Fitting a minibinder to phosphoglycerate mutase

This site on the 2,3-diphosphoglycerate-dependent phosphoglycerate mutase from Clostridia posed a problem of mixed chemistry. Oily aromatic side chains lay beside polar and charged loops, so a binder had to cover the first while replacing the hydrogen bonds that the second made with water.

The target sequence was: MLIYVLRHGITQWNKLKKVQGAMDIPLAPEGIELAKRTGEALKDVPFDICFTSPLARARQTAHYVLGNRQIPVIEDKRIQEIDFGVLEGSRFKDEQGKIISHEMEIFFEEPQKLERPQNGENISDILKRTREFWVEKTTDPALADKTILVSSHGCAVRALLQNVYQDPEHFWHGCVPPNCSINLLEVKDGKARFLEEDKVYSEI

The starting 76-residue minibinder was: QYIELFSDSFRRRLEKALNDPEFAKFYAKFVKEFEKKGLKGLDPESRKYEFRYYFMKFLRKNPEIQQKFDFYDDFS

Folding the sequences together gives this model.
């Protein structure tokens, strides 16, 4: 099994430094362009099936990456971004790039200590639902020899990849995955390994 | 030194930034501070993720540098 774990392209809320989780924000024009260029770089990859977050930014990114391929594209809420609840749409950086949200400082530095925002999720919540997705898909005999695209989000990608990382202590394992980045995984004999980590195929 | 501990895409961005003397001084300061943490006893994999963690923390404390050299500051 080969799994291409993709983070969506750039949105206007990425550019505005707004907390973006469950809000259904579409790609910005440059995010569409980056997704198209990523698709060109991956044109020879024989994708058999795509699983996507239902959020527009992830669905659009999958659409442009897949191009003219006629494959199943299946929505799955378990790979949707962390729901920030009442924090959604709040600005987390000032014009100088300084973090101005206490909650977002915790989220970047010690994410497992972030208290669940009202109407939202904490890290344990997203880890649980992404693990359910991971276990279901990686143990499905119908998918065992398939090449799979997974279109998801910054936090959701890191949560999903905890099933592959050998260091459970660091949630982020570096930065947030870059927009349109790929984490390429091989799953064989119940074991997963990285073939590519946070790979960016094109930059705008 | 230590740039090999990052992903290929991040490492290339870091190499480009290191051509600037201001960033080279910034990075050298970070490496010196990281080496004082006494983490040489960690296995190579754990030391890699500690280095990445502290570097991202150091960038966030210096937002002017992070913005000037276009290091991944966007999220979700």
């Amino acid at each position: 099994m080969l799994i291409y774990v993709l983070r969506h392209g750039i949105t206007q809320w990425n550019k505005l430094k707004k907390v973006q989780g469950a809000m259904d924000i579409p790609l910005a024009p440059e995010g569409i362009e980056l997704a198209k260029r990523t698709g060109e770089a991956l044109k020879d990859v024989p994708f058999d099936i795509c699983f996507t977050s239902p959020l527009a930014r992830a669905r659009q990114t999958a659409h442009y990456v897949l191009g003219n391929r006629q494959i199943p594209v299946i929505e799955d809420k378990r790979i949707q971004e962390i729901d920030f609840g009442v924090l959604e749409g709040s600005r987390f950086k000032d014009e100088q790039g300084k973090i101005i949200s206490h909650e977002m400082e915790i989220f970047f530095e010690e994410p497992q200590k972030l208290e669940r925002p009202q109407n939202g999720e904490n890290i344990s919540d997203i880890l649980k639902r992404t693990r359910e997705f991971w276990v279901e898909k990686t143990t499905d005999p119908a998918l065992a020899d398939k090449t799979i695209l997974v279109s998801s989000h910054g936090c959701a990608v890191r949560a999903l990849l905890q099933n592959v990382y050998q260091d459970p202590e660091h949630f982020w394992h570096g930065c947030v995955p870059p927009n349109c980045s790929i984490n390429l995984l091989e799953v064989k004999d119940g074991k997963a390994r990285f073939l590519e980590e946070d790979k960016v195929y094109s930059e705008i | 030194q230590y740039i090999e501990l990052f992903s290929d895409s991040f490492r290339r961005r870091l190499e480009k930034a290191l051509n600037d003397p201001e960033f080279a001084k910034f990075y050298a300061k970070f490496v010196k501070e990281f080496e004082k943490k006494g983490l040489k006893g960690l296995d190579p994999e754990s030391r890699k993720y500690e280095f990445r963690y502290y570097f991202m923390k150091f960038l966030r404390k210096n937002p002017e540098i992070q913005q000037k050299f276009d290091f991944y500051d966007d999220f979700s």

Every structure and every shift in binding here came from computation, not measurement. The binder initially met the target through its first, third and fourth helices, an early loop and its C-terminal tail.

The first candidate, Arg12→Glu/Lys36→Glu/Gln67→Glu, was predicted to make the binder far less sticky toward the target. In the fourth helix, Glu67 traded packing against target Gln96 for a salt bridge to Lys93, while Glu12 and Glu36 found no lasting partners. Binder Arg13 lost its salt bridge to target Glu203, suggesting that the added negative charge suited this acidic stretch poorly.

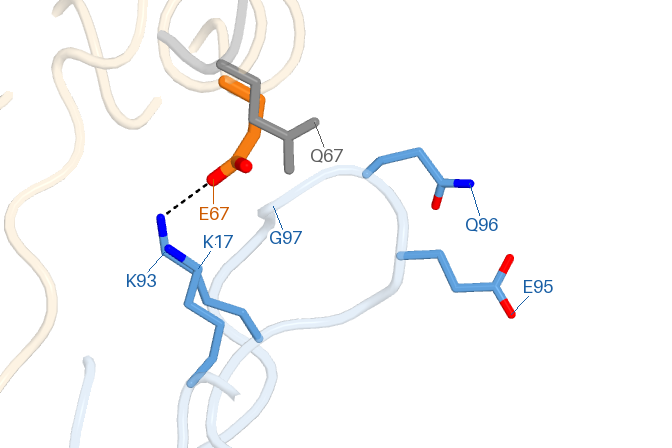
Gln67→Glu beside target Lys93, Gln96 and Gly97, with the old side chain gray, the new one orange and target residues blue. The close-ups each come from a single predicted structure, whose polar contacts are dashed; a bond that most other predictions lack is treated as absent in the text.

For Glu50→Lys/Pro63→Glu/Asp74→Glu, predicted binding was far lower than for the starting design. The original residues had, respectively, hydrogen-bonded to target His170, rested against Gly97 and Lys98, and paired with Lys17. The candidate could not be placed reliably, so the cause remained unclear.

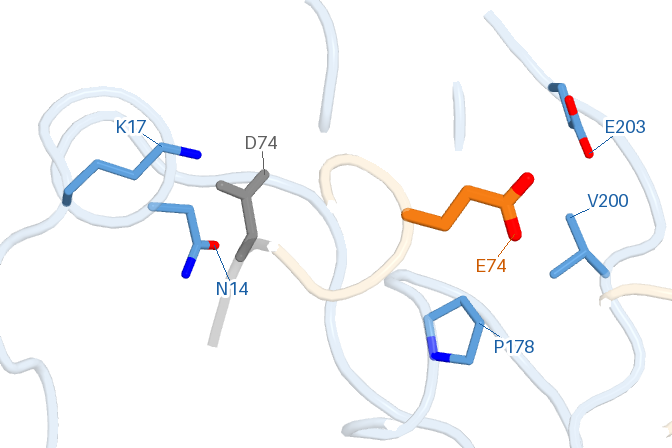
Asp74→Glu, overlaid on the earlier design's pose, near target Asn14 and Lys17.

The binder bearing Glu50→Gln/Arg60→Lys/Tyr72→Glu was modelled to engage far less tightly than the starting design. Arg60 had touched target Ile99, Phe108 and Glu109, and the tail's Tyr72 had covered target Cys175 and Pro178. Replacing that ring with a charge may have cost nonpolar contact, but no dependable structure emerged to show it.

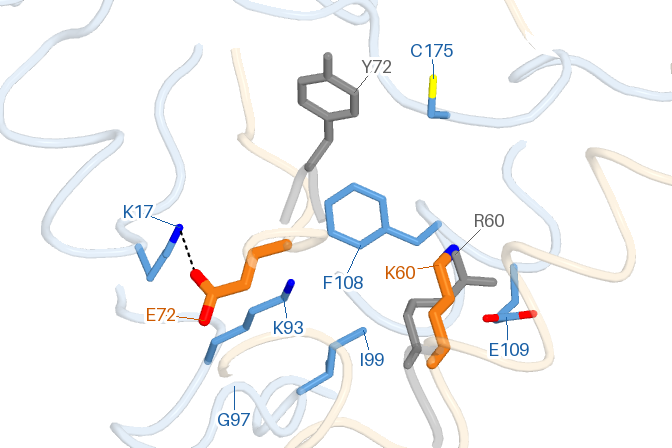
Arg60→Lys/Tyr72→Glu with target Ile99, Phe108, Glu109 and Cys175.

As a variant of the starting design, Phe75→Pro was a stronger predicted binder. This tail phenylalanine had reached across a broad hydrophobic patch, of which proline kept target Phe92, Phe107 and Phe108. Binder Ser76 also gained a hydrogen bond to the backbone of target Gln20. Proline restricts its own backbone, so a compact, stiffer tail may have seated better. The change was carried forward.

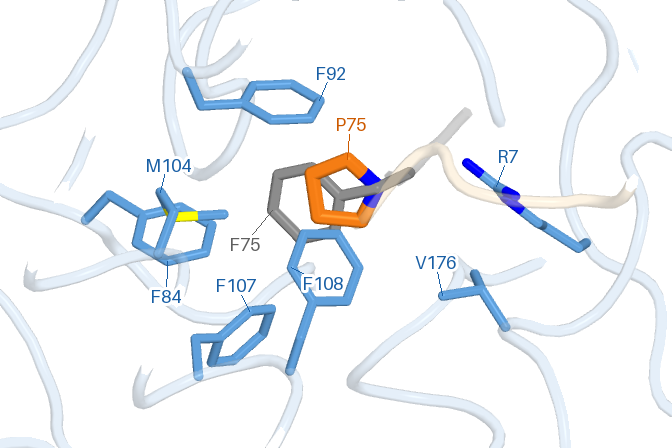
Phe75→Pro among target Phe84, Phe92, Met104, Phe107 and Phe108.

Carrying Ser7→Pro/Ser46→Lys/Asp74→Asn, the binder was predicted to bind better than the best design so far. Pro7 extended the early loop's contact from target Glu197 to Asp198, while Lys46 had no consistent partner. Asn74 gave up the salt bridge to target Lys17 but hydrogen-bonded to Asn14 and, through its backbone, to Arg7. An amide both donates and accepts hydrogen bonds, which may have suited this polar spot. All three changes were kept, their separate contributions unknown.

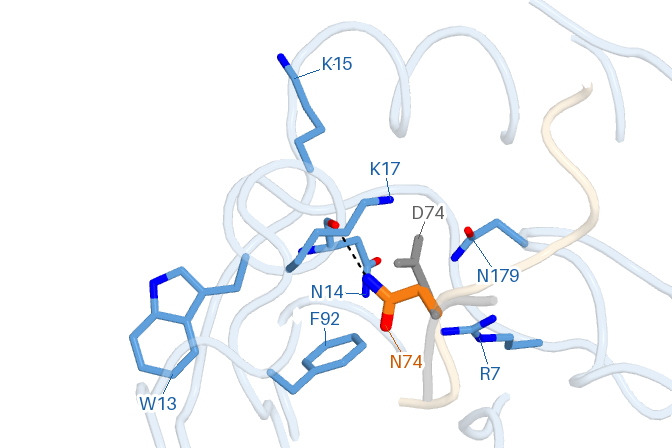
Asp74→Asn near target Arg7, Asn14 and Lys17.

Pro7→His/Glu64→Tyr/Pro75→Tyr rendered the binder far less sticky in the predictions. His7 kept proline's partners, and position 64 still only grazed target Gln96. Tyr75 lost proline's contacts with target Phe107 and Trp172 and a backbone hydrogen bond to Cys155. Both its tail neighbours lost contacts too, suggesting that the larger ring unsettled the tail.

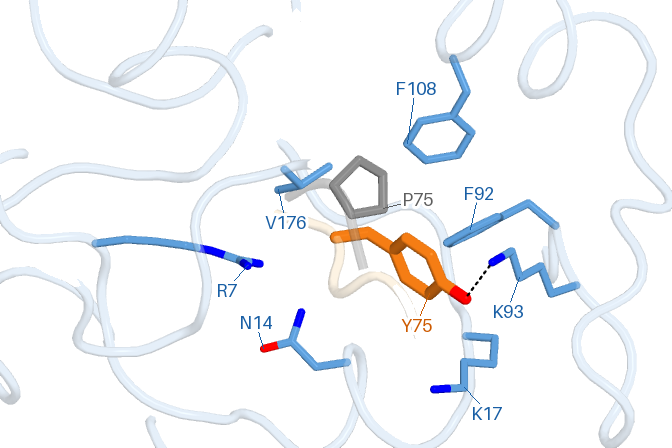
Pro75→Tyr with target Arg7, Asn14, Phe92 and Phe108.

For Arg60→Met, in the third helix, computed binding was lower. Methionine still touched target Ile99 but exchanged Phe108 for Glu105, and binder Pro63 came away from target Gly97 and Lys98. Although other contacts formed, arginine may have held this part of the binder in a better position.

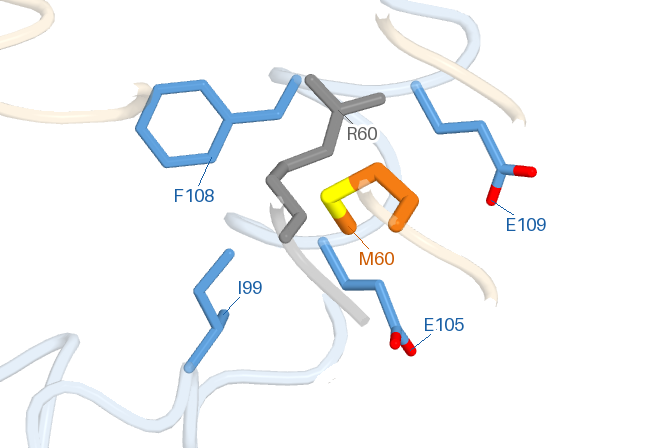
Arg60→Met beside target Ile99, Glu105, Phe108 and Glu109.

The candidate bearing Arg13→Glu/Met56→Leu/Gln67→Met was expected to engage far less tightly than the best design so far. Arg13 had paired with target Glu203, Met56 had lain against target Cys175, and Gln67 had hydrogen-bonded to the backbone of target Glu95. The charge reversal could have turned attraction into repulsion, though the modelled complex was too uncertain to tell.

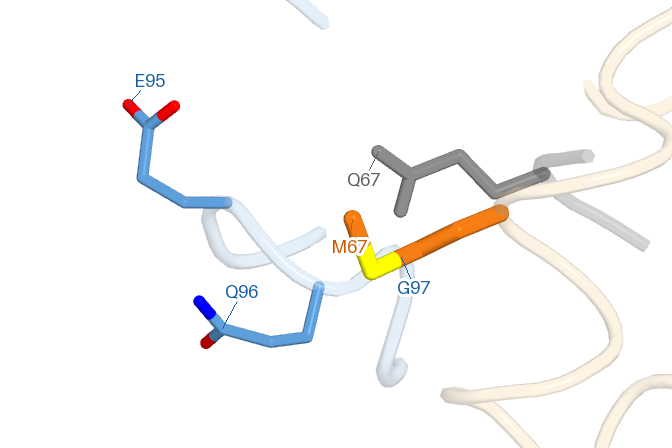
Gln67→Met near target Glu95, Gln96 and Gly97.

As a variant of the best design so far, Glu35→Asn/Tyr49→Ser/Tyr53→His was predicted to be about equally effective, and it was not kept. Position 35 stayed out of contact. In the third helix, Ser49 lost tyrosine's contact with target His173 but hydrogen-bonded to Asp167, while binder His53 kept target His170 and let go of Glu109. Gains and losses may have cancelled.

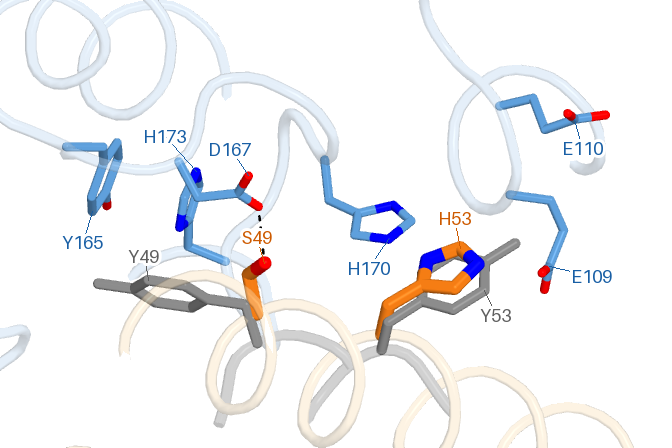
Tyr49→Ser/Tyr53→His with target Glu109, Asp167, His170 and His173.

Carrying Asp43→Pro/Tyr49→Ser/Tyr53→His, the binder was computed to bind much like the best design so far, which stayed in place. Loop position 43 had no stable target contact before or after, and Ser49 and His53 repeated their previous interactions. Neither tyrosine ring appeared essential.

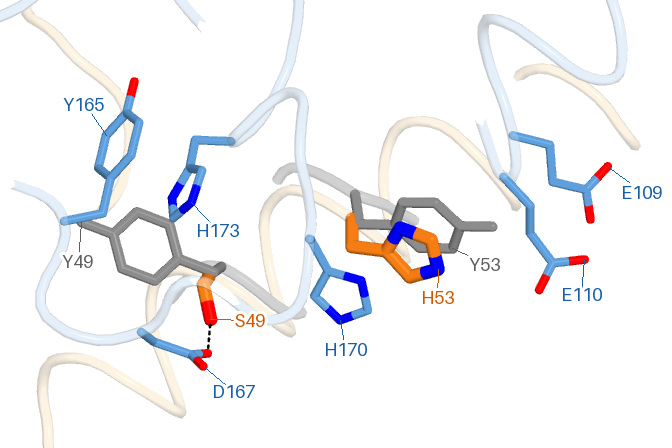
Tyr49→Ser/Tyr53→His in this candidate, near target Glu109, Asp167 and His170.

Ser9→Ala/Gln67→Glu/Phe69→Tyr was predicted to make the binder stickier, and all three changes were carried forward. In the first helix, Ala9 lost a hydrogen bond but stayed against target Val200. Glu67 left target Glu95 and Gln96 for Gly97 and a salt bridge to Lys93, while binder position 69 remained off the interface. Binder Tyr72 gained a backbone hydrogen bond with target Val176. The same salt bridge had appeared in the first candidate, so the accompanying changes evidently mattered.

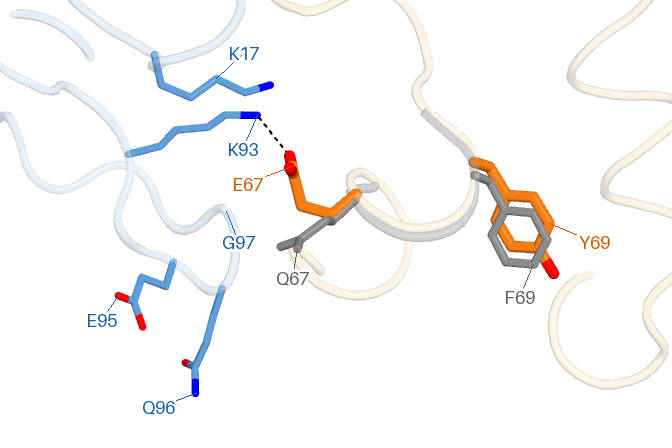
Gln67→Glu/Phe69→Tyr with target Lys93, Glu95, Gln96 and Gly97.

For Pro7→Val/Arg52→Lys/Arg60→Gln, predicted binding was far lower. Arg52, in the third helix, had linked the backbone of target His173 with the carboxylate of Glu197. Lysine keeps the charge but lacks arginine's broad hydrogen-bonding head. With two other contacting residues replaced and no trustworthy structure, that was only one possible cause.

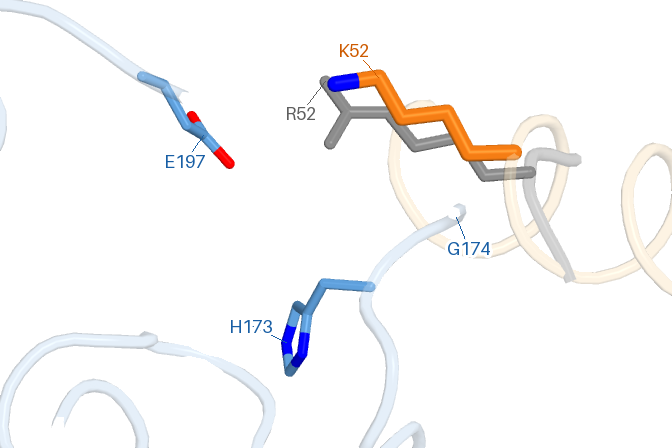
Arg52→Lys near target His173, Gly174 and Glu197.

The binder bearing Glu50→Lys/Pro63→Tyr/Asn74→Gly was modelled to engage less tightly than the best design so far. Lys50 turned a like-charge approach to target Glu169 into a salt bridge, and Tyr63 added contact with target Gln96. Gly74, however, lost the hydrogen bonds to target Arg7 and Asn14, and nearby tail contacts shifted. A floppier tail may have outweighed the gains.

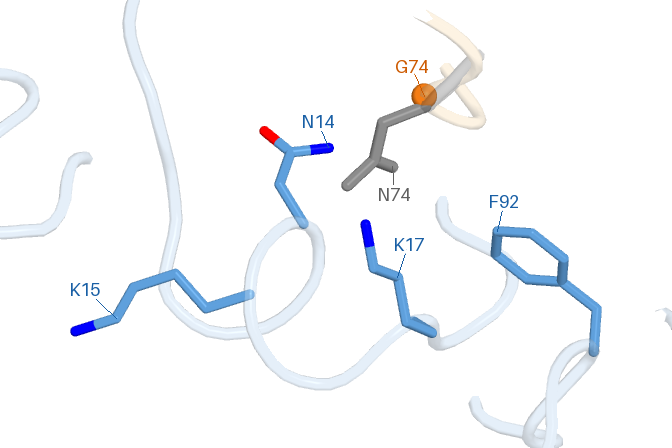
Asn74→Gly beside target Asn14, Lys15, Lys17 and Phe92.

The Pro7→Asn/Glu50→Tyr/Arg60→Ala candidate was a far weaker predicted binder. It replaced the proline against target Glu197 and Asp198, the glutamate bonded to His170, and the arginine lying across Ile99 and Phe108. Alanine was probably too short to cover that last pair, although no reliable binding arrangement was found.

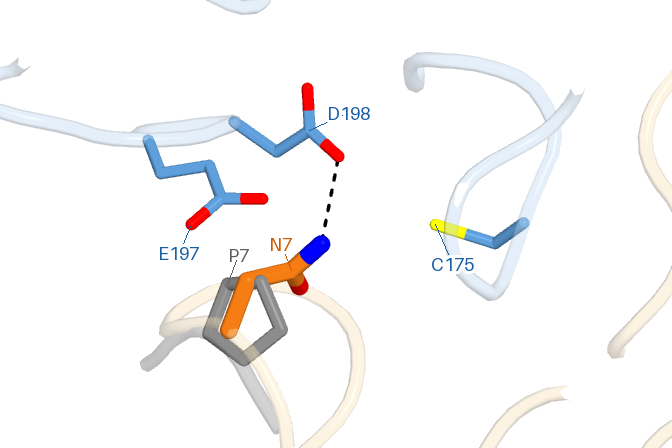
Pro7→Asn near target Cys175, Glu197 and Asp198.

Carrying Pro63→Gln, the binder was expected to bind worse than the best design so far. Glutamine kept contact with target Lys98 but not Gly97. Further along the fourth helix, binder Glu67 lost its salt bridge to target Lys93, suggesting that proline had helped set this helix against the target's loop.

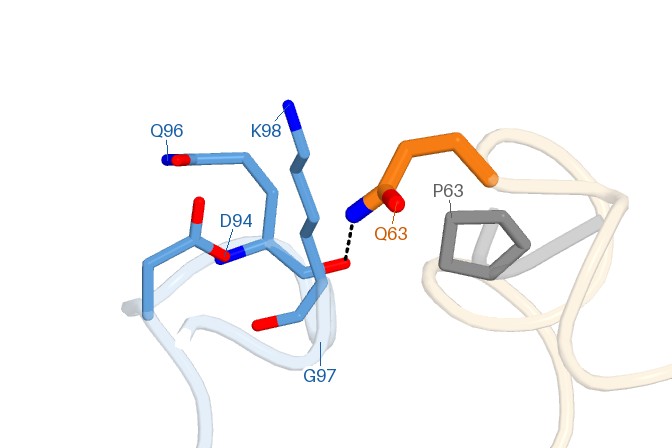
Pro63→Gln with target Gln96, Gly97 and Lys98.

The best design overall combined Ser7→Pro/Ser9→Ala/Ser46→Lys/Gln67→Glu/Phe69→Tyr/Asp74→Asn/Phe75→Pro and was predicted to bind far better than the start. Its sequence was: QYIELFPDAFRRRLEKALNDPEFAKFYAKFVKEFEKKGLKGLDPEKRKYEFRYYFMKFLRKNPEIQEKYDFYDNPS

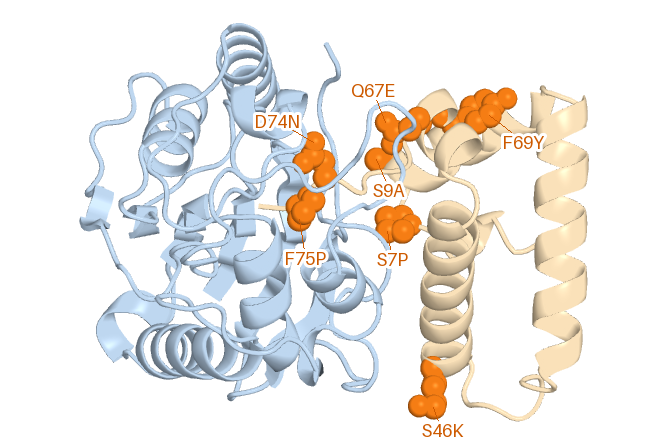
The final complex, with the target pale blue, the binder pale orange and side chains that differ from the start as orange spheres.

The predictions favored a compact tail rich in hydrogen bonds. Binder position 75 did better as proline than as an aromatic residue against target Phe92, Phe107 and Phe108. Nearby, the binder's Asn74 offered an amide to target Asn14, its Ser76 bonded to target Gln20, and its Tyr72 covered target Cys175 and Pro178. Single changes also supported keeping the binder's long Arg60 and rigid Pro63.

Less direct evidence favored proline at binder position 7, a small residue at 9 and complementary charges. In the final model, binder Arg12, Lys46 and Arg52 met the target's acidic residues, and binder Glu67 met target Lys93. Binder positions 49 and 53 tolerated smaller polar side chains. The predictions argued against replacing Arg60 or Pro63, adding bulk at 75 and, more tentatively, putting glycine at 74 or acids in place of the first helix's Arg12 and Arg13.